# A nanobody against a putative pterin-4-alpha-carbinolamine dehydratase

An aspartate on a helix stood out among the mostly uncharged residues of this site on a putative pterin-4-alpha-carbinolamine dehydratase from Rhodospirillales. The site combined a helical face with the target's proline-rich C-terminal tail. All structures and outcomes described here were predicted by a structural model and, though plausible, have not been checked by experiment.

Target sequence: MTPQAPTMQELAGKTCEPCRGGIPPMDRAMASSYLVQVPGWALKEDPDRIERDFKFPDFVQAQAFANQVGDLCEAEGHHAEIRFGWGHCSVAFWTHKIRGLHENDFVMAAKVNGLAEAPSVPASVGTSPPPYVQGA

Starting nanobody: QVQLVESGGGLVQAGDSLRLSCAASGRTNSAIEMGWFRQAPGKERERVASIRTVGGDTDYADSVKGRFTISRDNAKRTLYLQMNTLKPEDTAVYYCAAVYVLNKYYWGQGTQVTVSS

Computed backbone of the complex, before any changes:
């Protein structure tokens, strides 16, 4: 049995490692084992990438999701191609420096899946008043 | 960057209503969820109500269900909390919050609500 890729939970908990290039992209067998761990994503070509389409009732909700993915990408330092329109948002990952797939792409896919199922705000957050926060 | 400014607090009598407003500016359309929290002296800050940006699902603390309603006006970038049938137990500082990816919270300064018997 081929060594199993990290689970979706394990992938979502990782931090993207900077990719310096000079390594080959994942082969199809390795990519397929990782793909099983990120439901809803599909392997695509030209470029070799993973992609998932998300559906929404209208444009505003698709745009909100696209913006949430953008914030996640910026925080992780690994960026998607994002397309959205009325009722849909498509998210694609690949690693440009190796012109193919890297574990980081699947880490990001797992985190994006988590956005769709993000937990509710907790019932309490402590006793200290927060500092007043104005955006920078 | 996000700025949140609460208003609408005050001193009222038990049974009265108040509507709190939270004016939001900056990158508010990418928040995962927004909500109202409250804190009485010596107690933990507790969630009162929340609303998810995508899908609009709401959640309420048991103590306010049926009395409080959270809503959002996207055009005005304003979050509301309609508080009906107020009780002395509702006395607290009320805070608006916006939650972003990686559990990053932004908070307003808070508005005092005092409900007298």

Residues are numbered sequentially along each chain, without an antibody numbering scheme. In the starting design, the target's aspartate, D71, formed a salt bridge with binder R27 and a hydrogen bond with binder S30, both in CDR1. Binder V54 in CDR2 rested against target F56, A64 and F65, while binder V101 in CDR3 met target D71 and L72. The tail ran across the nanobody framework, forming backbone hydrogen bonds with binder R45 and R47. Each mutant was made from the best design so far and compared with it.

## The CDR loops between helix and tail

The first mutant combined I to W at position 32 with Y to F at position 105, and was predicted to impair binding severely. Binder I32 in CDR1 had leaned on target Q68, and binder Y105 in CDR3 on target V121. The edits added a bulky ring at one position and removed a hydroxyl at the other. The mutant could not be placed reliably on the target, so neither change could be singled out, and both were dropped.

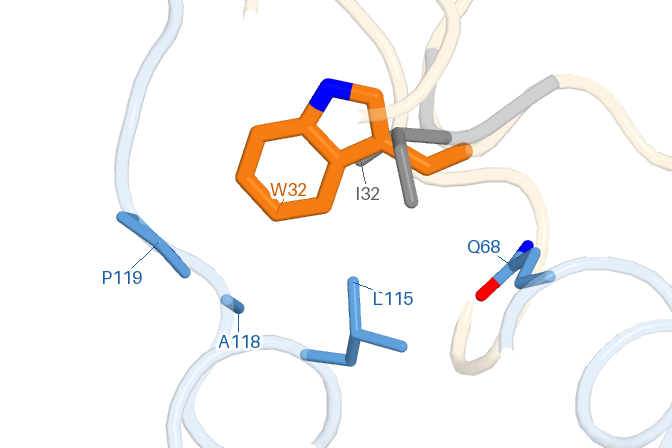
I to W at position 32, with the old side chain in gray, the new one in orange and target Q68, L115, A118 and P119 in blue. In every panel, a dashed line is a polar contact in that particular model; only those that persist from model to model count as bonds in the text.

S to G at position 30, V to P at position 101, L to Q at position 102 and Y to A at position 105 were together predicted to impair binding greatly. Glycine removed the hydroxyl that had bonded to target D71, and alanine removed the ring that had met target V121. Proline constrained the CDR3 backbone beside target D71 and L72, while glutamine put a polar group where leucine had grazed target L72, A75 and E76. Any of these could explain why no dependable complex emerged.

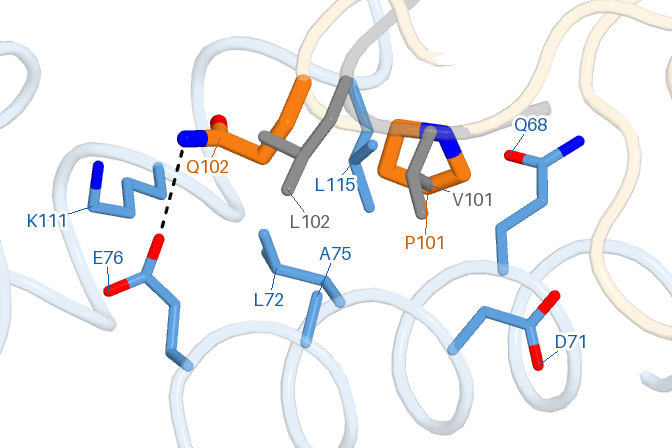
V to P at position 101 and L to Q at position 102, near target D71, L72, A75 and E76.

Pairing S to N at position 50 with Y to P at position 106 was predicted to impair binding. Binder S50 in CDR2 had only brushed target V121, whereas binder Y106 in CDR3 had lain against target V133. Proline removed both an aromatic surface and a backbone hydrogen-bond donor, making it a plausible cause, but the mutant's position was uncertain and the asparagine could have contributed.

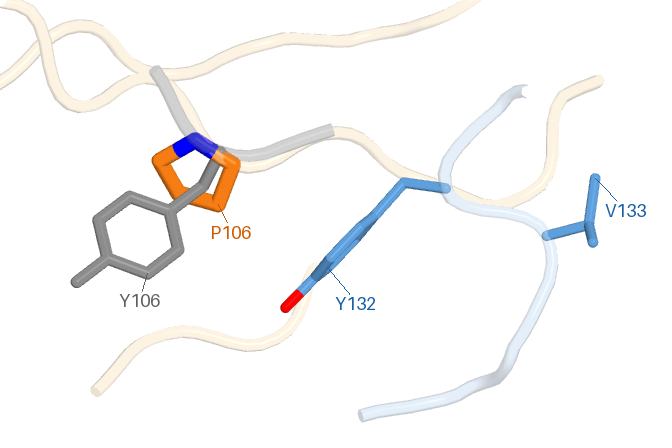
Y to P at position 106, with target Y132 and V133.

The next mutant carried N to L at position 29, S to G at position 30, V to W at position 101 and Y to R at position 105, a set predicted to impair binding sharply. Binder N29 had been only lightly in touch with target A64 and N67. The other edits removed a hydrogen bond to target D71, brought a large ring toward target L72 and placed a charge near the nonpolar target V121. Crowding or mismatched polarity may have been responsible, though there was no trustworthy structure to show it.

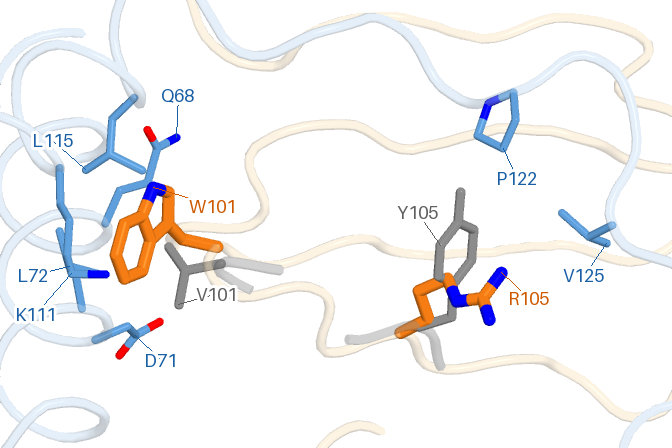
V to W at position 101 and Y to R at position 105, laid onto the earlier design's pose near target D71, L72, L115, P122 and V125.

On its own, V to F at position 54 was predicted to impair binding severely. The binder's valine had fitted against the hydrophobic patch of target F56, A64 and F65, and with phenylalanine the nanobody had no well-defined placement. An aromatic ring might seem a natural partner for this patch, but the result suggested too little room for one so large and rigid. The starting design remained the best design so far.

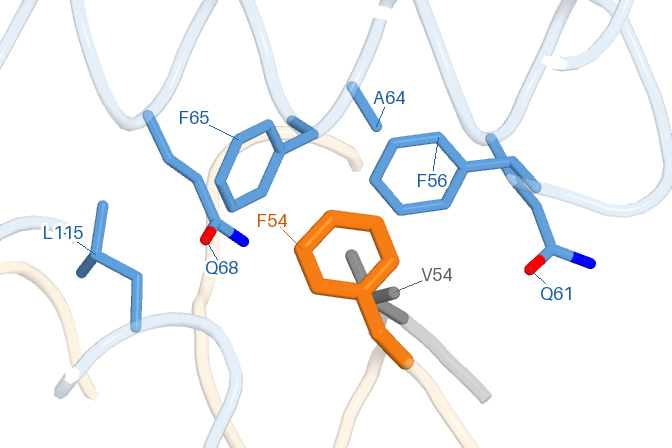
V to F at position 54, among target F56, Q61, A64, F65, Q68 and L115.

## Around the target's D71

S to H at position 30, together with D to T at position 59, was predicted to improve binding. Binder H30 kept the serine's contact with target N67 and its hydrogen bond to target D71, and also lay closely against D71. An imidazole can donate a hydrogen bond to a carboxylate while offering more surface than a hydroxyl. In CDR2, binder D59 had skimmed target S120, and T59 made no lasting contact. The contacts therefore pointed to histidine, although the edits were not separated. Both were carried forward.

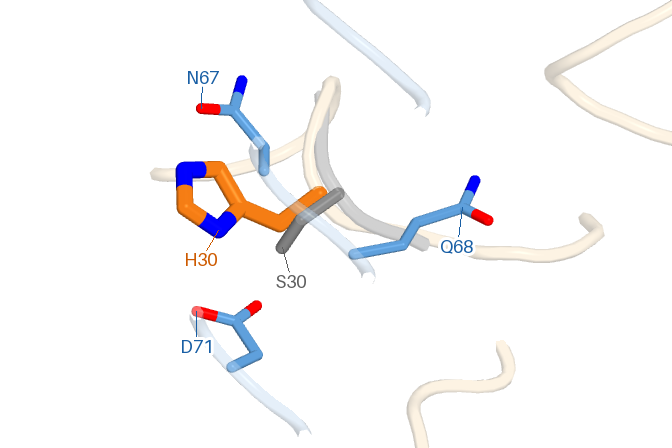
S to H at position 30, with target N67, Q68 and D71.

The single edit Y to G at position 100 was predicted to impair binding. This CDR3 tyrosine had only grazed target D71, and glycine had no consistent target contact. Elsewhere, binder R52 lost its packing against target A118. So little direct contact was at stake at position 100 that an indirect cause seemed likelier, such as glycine making the loop more flexible.

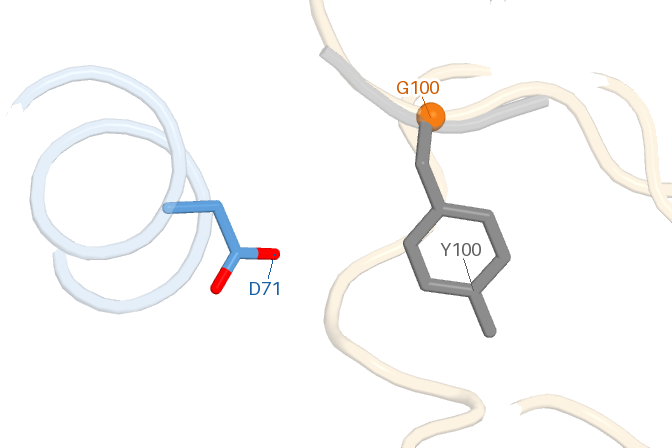
Y to G at position 100, beside target D71.

Changing V to H at position 101 was predicted to impair binding greatly. The binder's valine had sat against target D71 and L72, and the histidine mutant found no reliable arrangement on the target. Being near the aspartate was evidently not enough to make histidine suitable. This position seemed to prefer a compact nonpolar side chain on an ordinary backbone, which also fitted the earlier mutants containing proline and tryptophan.

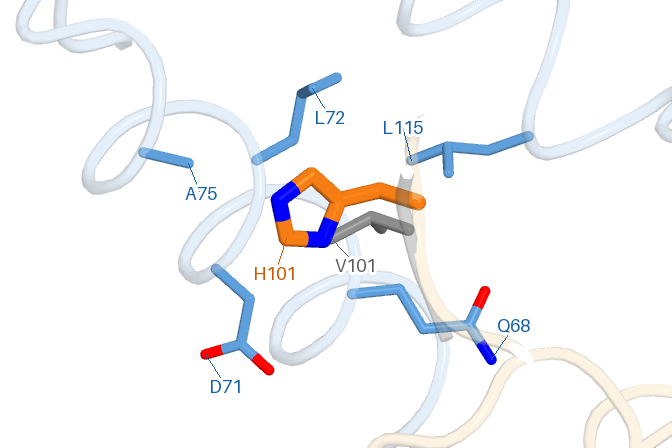
V to H at position 101, with target Q68, D71, L72, A75 and L115.

A mutant with N to D at position 29, R to S at position 52, V to E at position 54 and Y to R at position 100 was predicted to impair binding severely. Binder R52 in CDR2 had hydrogen-bonded to the backbone of target L115 and rested on target A118, a reach that serine lacks. Glutamate brought a charge to the nonpolar target F56 and A64. Binder N29 and Y100 had made only marginal contacts, so the CDR2 edits were the more obvious suspects, but the complex was too uncertain to confirm this.

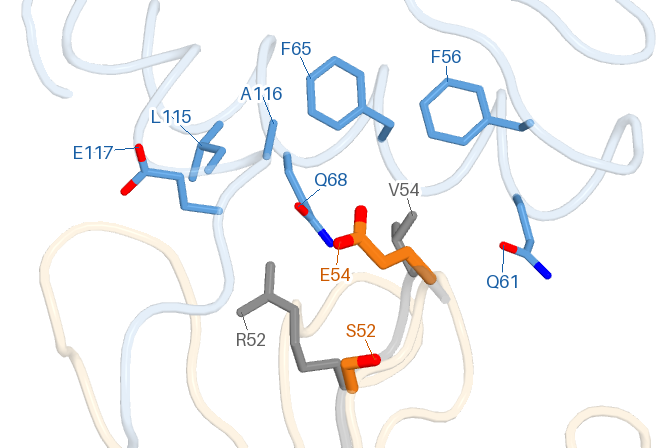
V to E at position 54 and R to S at position 52, laid onto the earlier design's pose near target F56, F65, L115, A116 and E117.

H to N at position 30 came with R to V at position 52, and the pair was predicted to impair binding strongly. No convincing bound structure remained. Asparagine could in principle still donate a hydrogen bond to target D71, though without the histidine's ring. Valine could not replace the arginine's bond to the backbone of target L115. Both mutants lacking binder R52 thus fared badly, though each carried other edits.

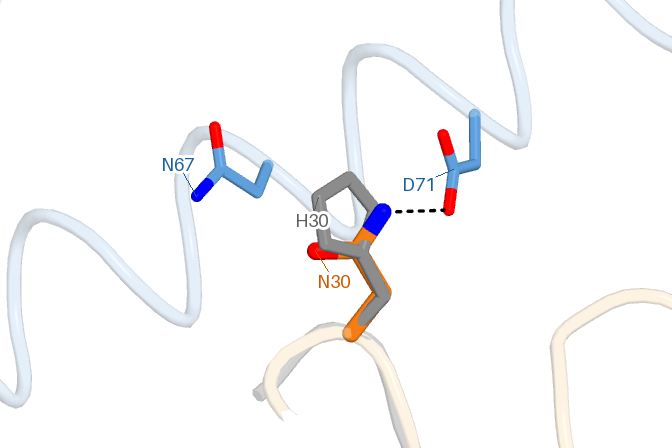
H to N at position 30, with target N67 and D71.

Introducing Y to E at position 100 and Y to D at position 105 was predicted to impair binding by a wide margin. Binder Y100 had lightly touched target D71, and binder Y105 by now only brushed target V121 and P122. The mutant could not be positioned with confidence, and those faint contacts did not explain so large an effect. Repulsion from target D71 or a change in the shape of CDR3 might have been involved.

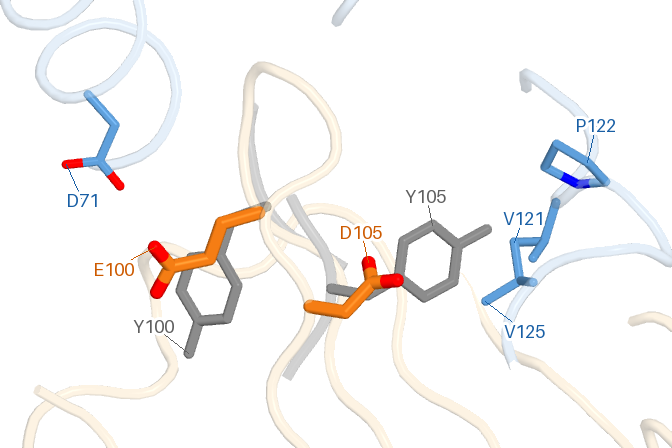
Y to D at position 105 and Y to E at position 100, with target D71, V121, P122 and V125.

The reversion H to S at position 30, combined with Y to G at position 100, was predicted to impair binding. Serine still hydrogen-bonded to target D71 and lay against target N67 and Q68, while glycine again had no stable partner. Binder R52 lost its packing with target A118, as did binder V54 with target A64. The glycine edit had been unfavorable alone, so this mutant said little about serine versus histidine. The best design so far kept H30 and Y100.

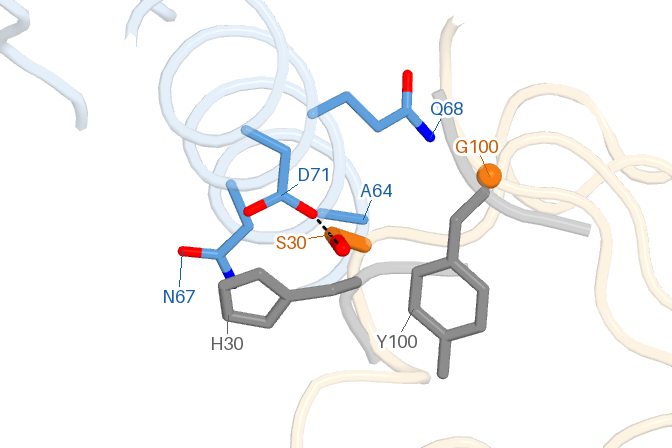
H to S at position 30 and Y to G at position 100, with target A64, N67, Q68 and D71.

## The hydrophobic patch and the base of the tail

I to T at position 32 and V to L at position 54 were predicted to leave binding essentially unchanged. Threonine preserved the contact with target Q68. Leucine met target Q61, A64, F65 and Q68, where valine had met target F56 and A64. Binder Q3 gained contact with target Q134, binder V101 with target Q68, and the backbone of binder T53 bonded to target Q61, but binder R52 no longer rested on target A118. In this pairing, the patch apparently accepted a somewhat larger, flexible aliphatic side chain. Neither edit was kept.

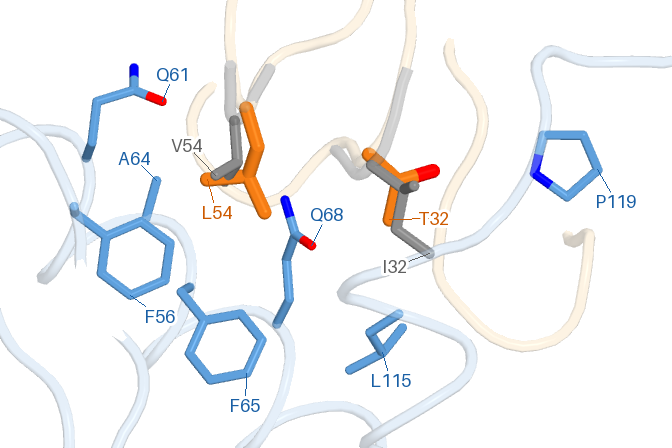
V to L at position 54 and I to T at position 32, with target F56, Q61, A64, F65 and Q68.

Made alone, T to I at position 53 was predicted to improve binding. The CDR2 threonine had only skirted target A64 and Q68, whereas isoleucine formed a hydrogen bond to target Q61 through its backbone. The backbone of binder N29 also bonded to target N67, and binder Y105 settled against target V125, while binder E44 lost contact with target T127. Since the isoleucine side chain cannot form hydrogen bonds, it probably helped by adjusting how the loop sat. This edit was carried forward.

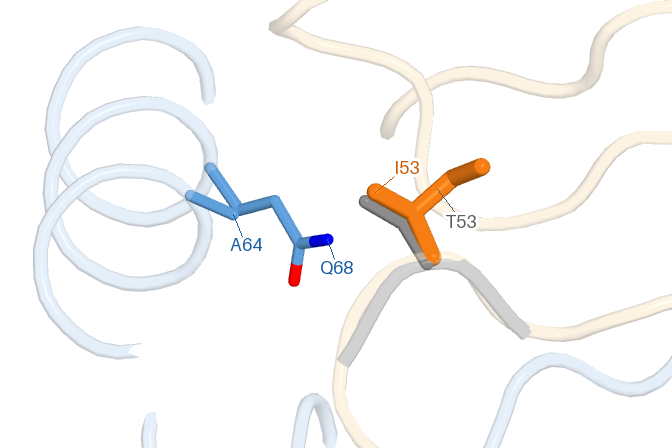
T to I at position 53, with target A64 and Q68.

Together, E to I at position 33 and I to A at position 53 were predicted to impair binding greatly. Binder E33 in CDR1 had lain against target V121 and hydrogen-bonded to its backbone, a bond that an isoleucine side chain could not supply. Alanine at position 53 removed most of the side chain that had just proved useful. Without a dependable structure for the mutant, the two effects could not be told apart.

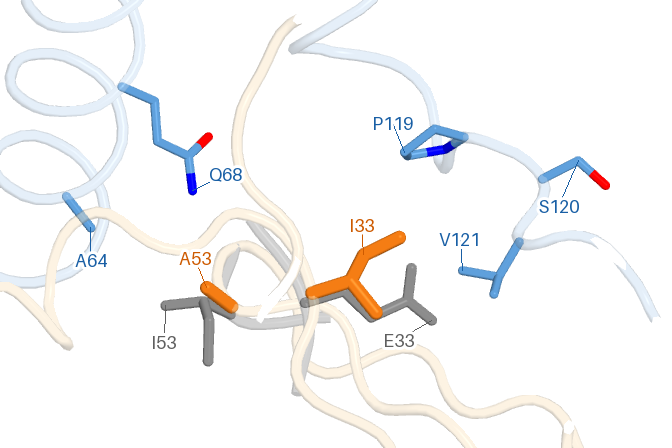
E to I at position 33 and I to A at position 53, with target A64, Q68, P119, S120 and V121.

I to V at position 53 plus V to P at position 54 was predicted to impair binding severely. Binder V53 lacked the backbone bond to target Q61 and merely grazed target Q68. Proline still met target F56 and A64, but exchanged target F65 for Q61. Farther away, binder N29 lost its bond to target N67, and binder L102 and Y105 lost their packing with target A75 and V125, respectively. Losses in every CDR suggested that reshaping CDR2 had shifted the nanobody's overall fit.

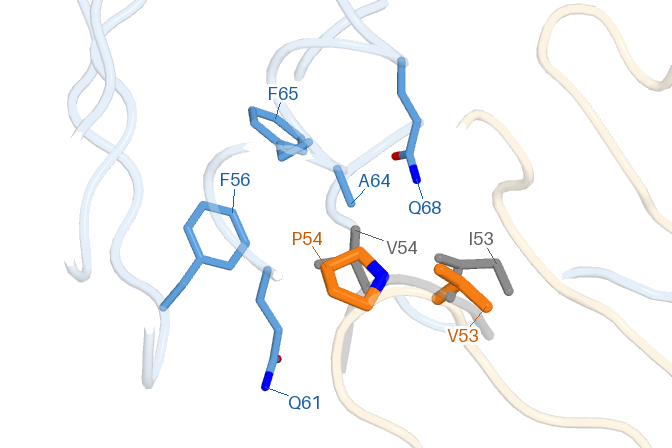
V to P at position 54 and I to V at position 53, with target F56, Q61, A64, F65 and Q68.

A mutant with I to Y at position 32, E to A at position 33, T to D at position 59 and Y to S at position 100 was predicted to improve binding. Binder I32 had contacted target Q68 and L115. Tyrosine instead lay along target L115, A118 and P119 and hydrogen-bonded to the backbone of the latter two. Its ring and hydroxyl plausibly suited this mix of nonpolar side chains and exposed backbone, and the tryptophan tried earlier had no such hydroxyl.

Binder A33 gave up the glutamate's hydrogen bond and scarcely reached target V121, the restored binder D59 skimmed target S120, and binder S100 had no persistent contact. Binder R52 gained contact with target S120 but lost its bond to target L115, binder V101 gained target Q68, and binder F37 and R47 stopped packing against target V121. Tyrosine offered the most visible explanation, but no mutant isolated it. All four edits were kept.

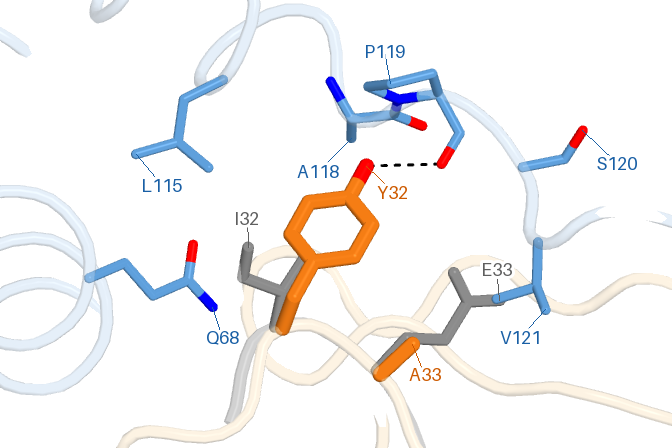
I to Y at position 32 and E to A at position 33, with target Q68, L115, A118, P119, S120 and V121.

## The whole interface

That mutant was the best design overall, and was predicted to improve binding greatly over the start. It carried S to H at position 30, I to Y at position 32, E to A at position 33, T to I at position 53 and Y to S at position 100. Position 59 had returned to its original aspartate.

Final nanobody: QVQLVESGGGLVQAGDSLRLSCAASGRTNHAYAMGWFRQAPGKERERVASIRIVGGDTDYADSVKGRFTISRDNAKRTLYLQMNTLKPEDTAVYYCAAVSVLNKYYWGQGTQVTVSS

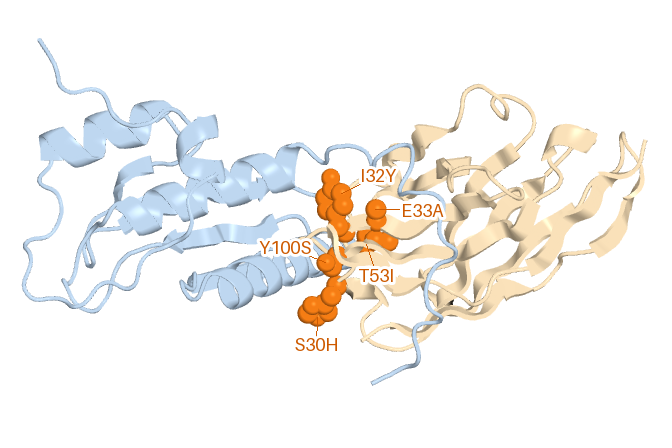
The final complex, with the target in pale blue, the binder in pale orange and the side chains that differ from the start as orange spheres.

On the helical face, the predictions favored meeting target D71 with a positive charge at binder position 27 and a hydrogen-bond donor, such as histidine, at position 30. They favored aliphatic binder residues nearby: isoleucine at 53, valine or perhaps leucine at 54 for the hydrophobic patch, and valine at 101 against target L72.

At the base of the tail, the preferred design reached the target's backbone with tyrosine at binder position 32 and arginine at 52. The rest of the tail was held largely by binder F37, Q39, E44, R45, R47, Y95, W107 and Q109, framework residues that were never varied, with help from binder Y105.

The clearest things to avoid, according to the predictions, were phenylalanine at binder position 54, histidine at 101 and glycine at 100, although serine at 100 was acceptable alongside other edits. Combined edits also argued, less directly, against prolines in CDR2 or CDR3, new charges beside nonpolar target residues, and replacing binder R52 or Y105.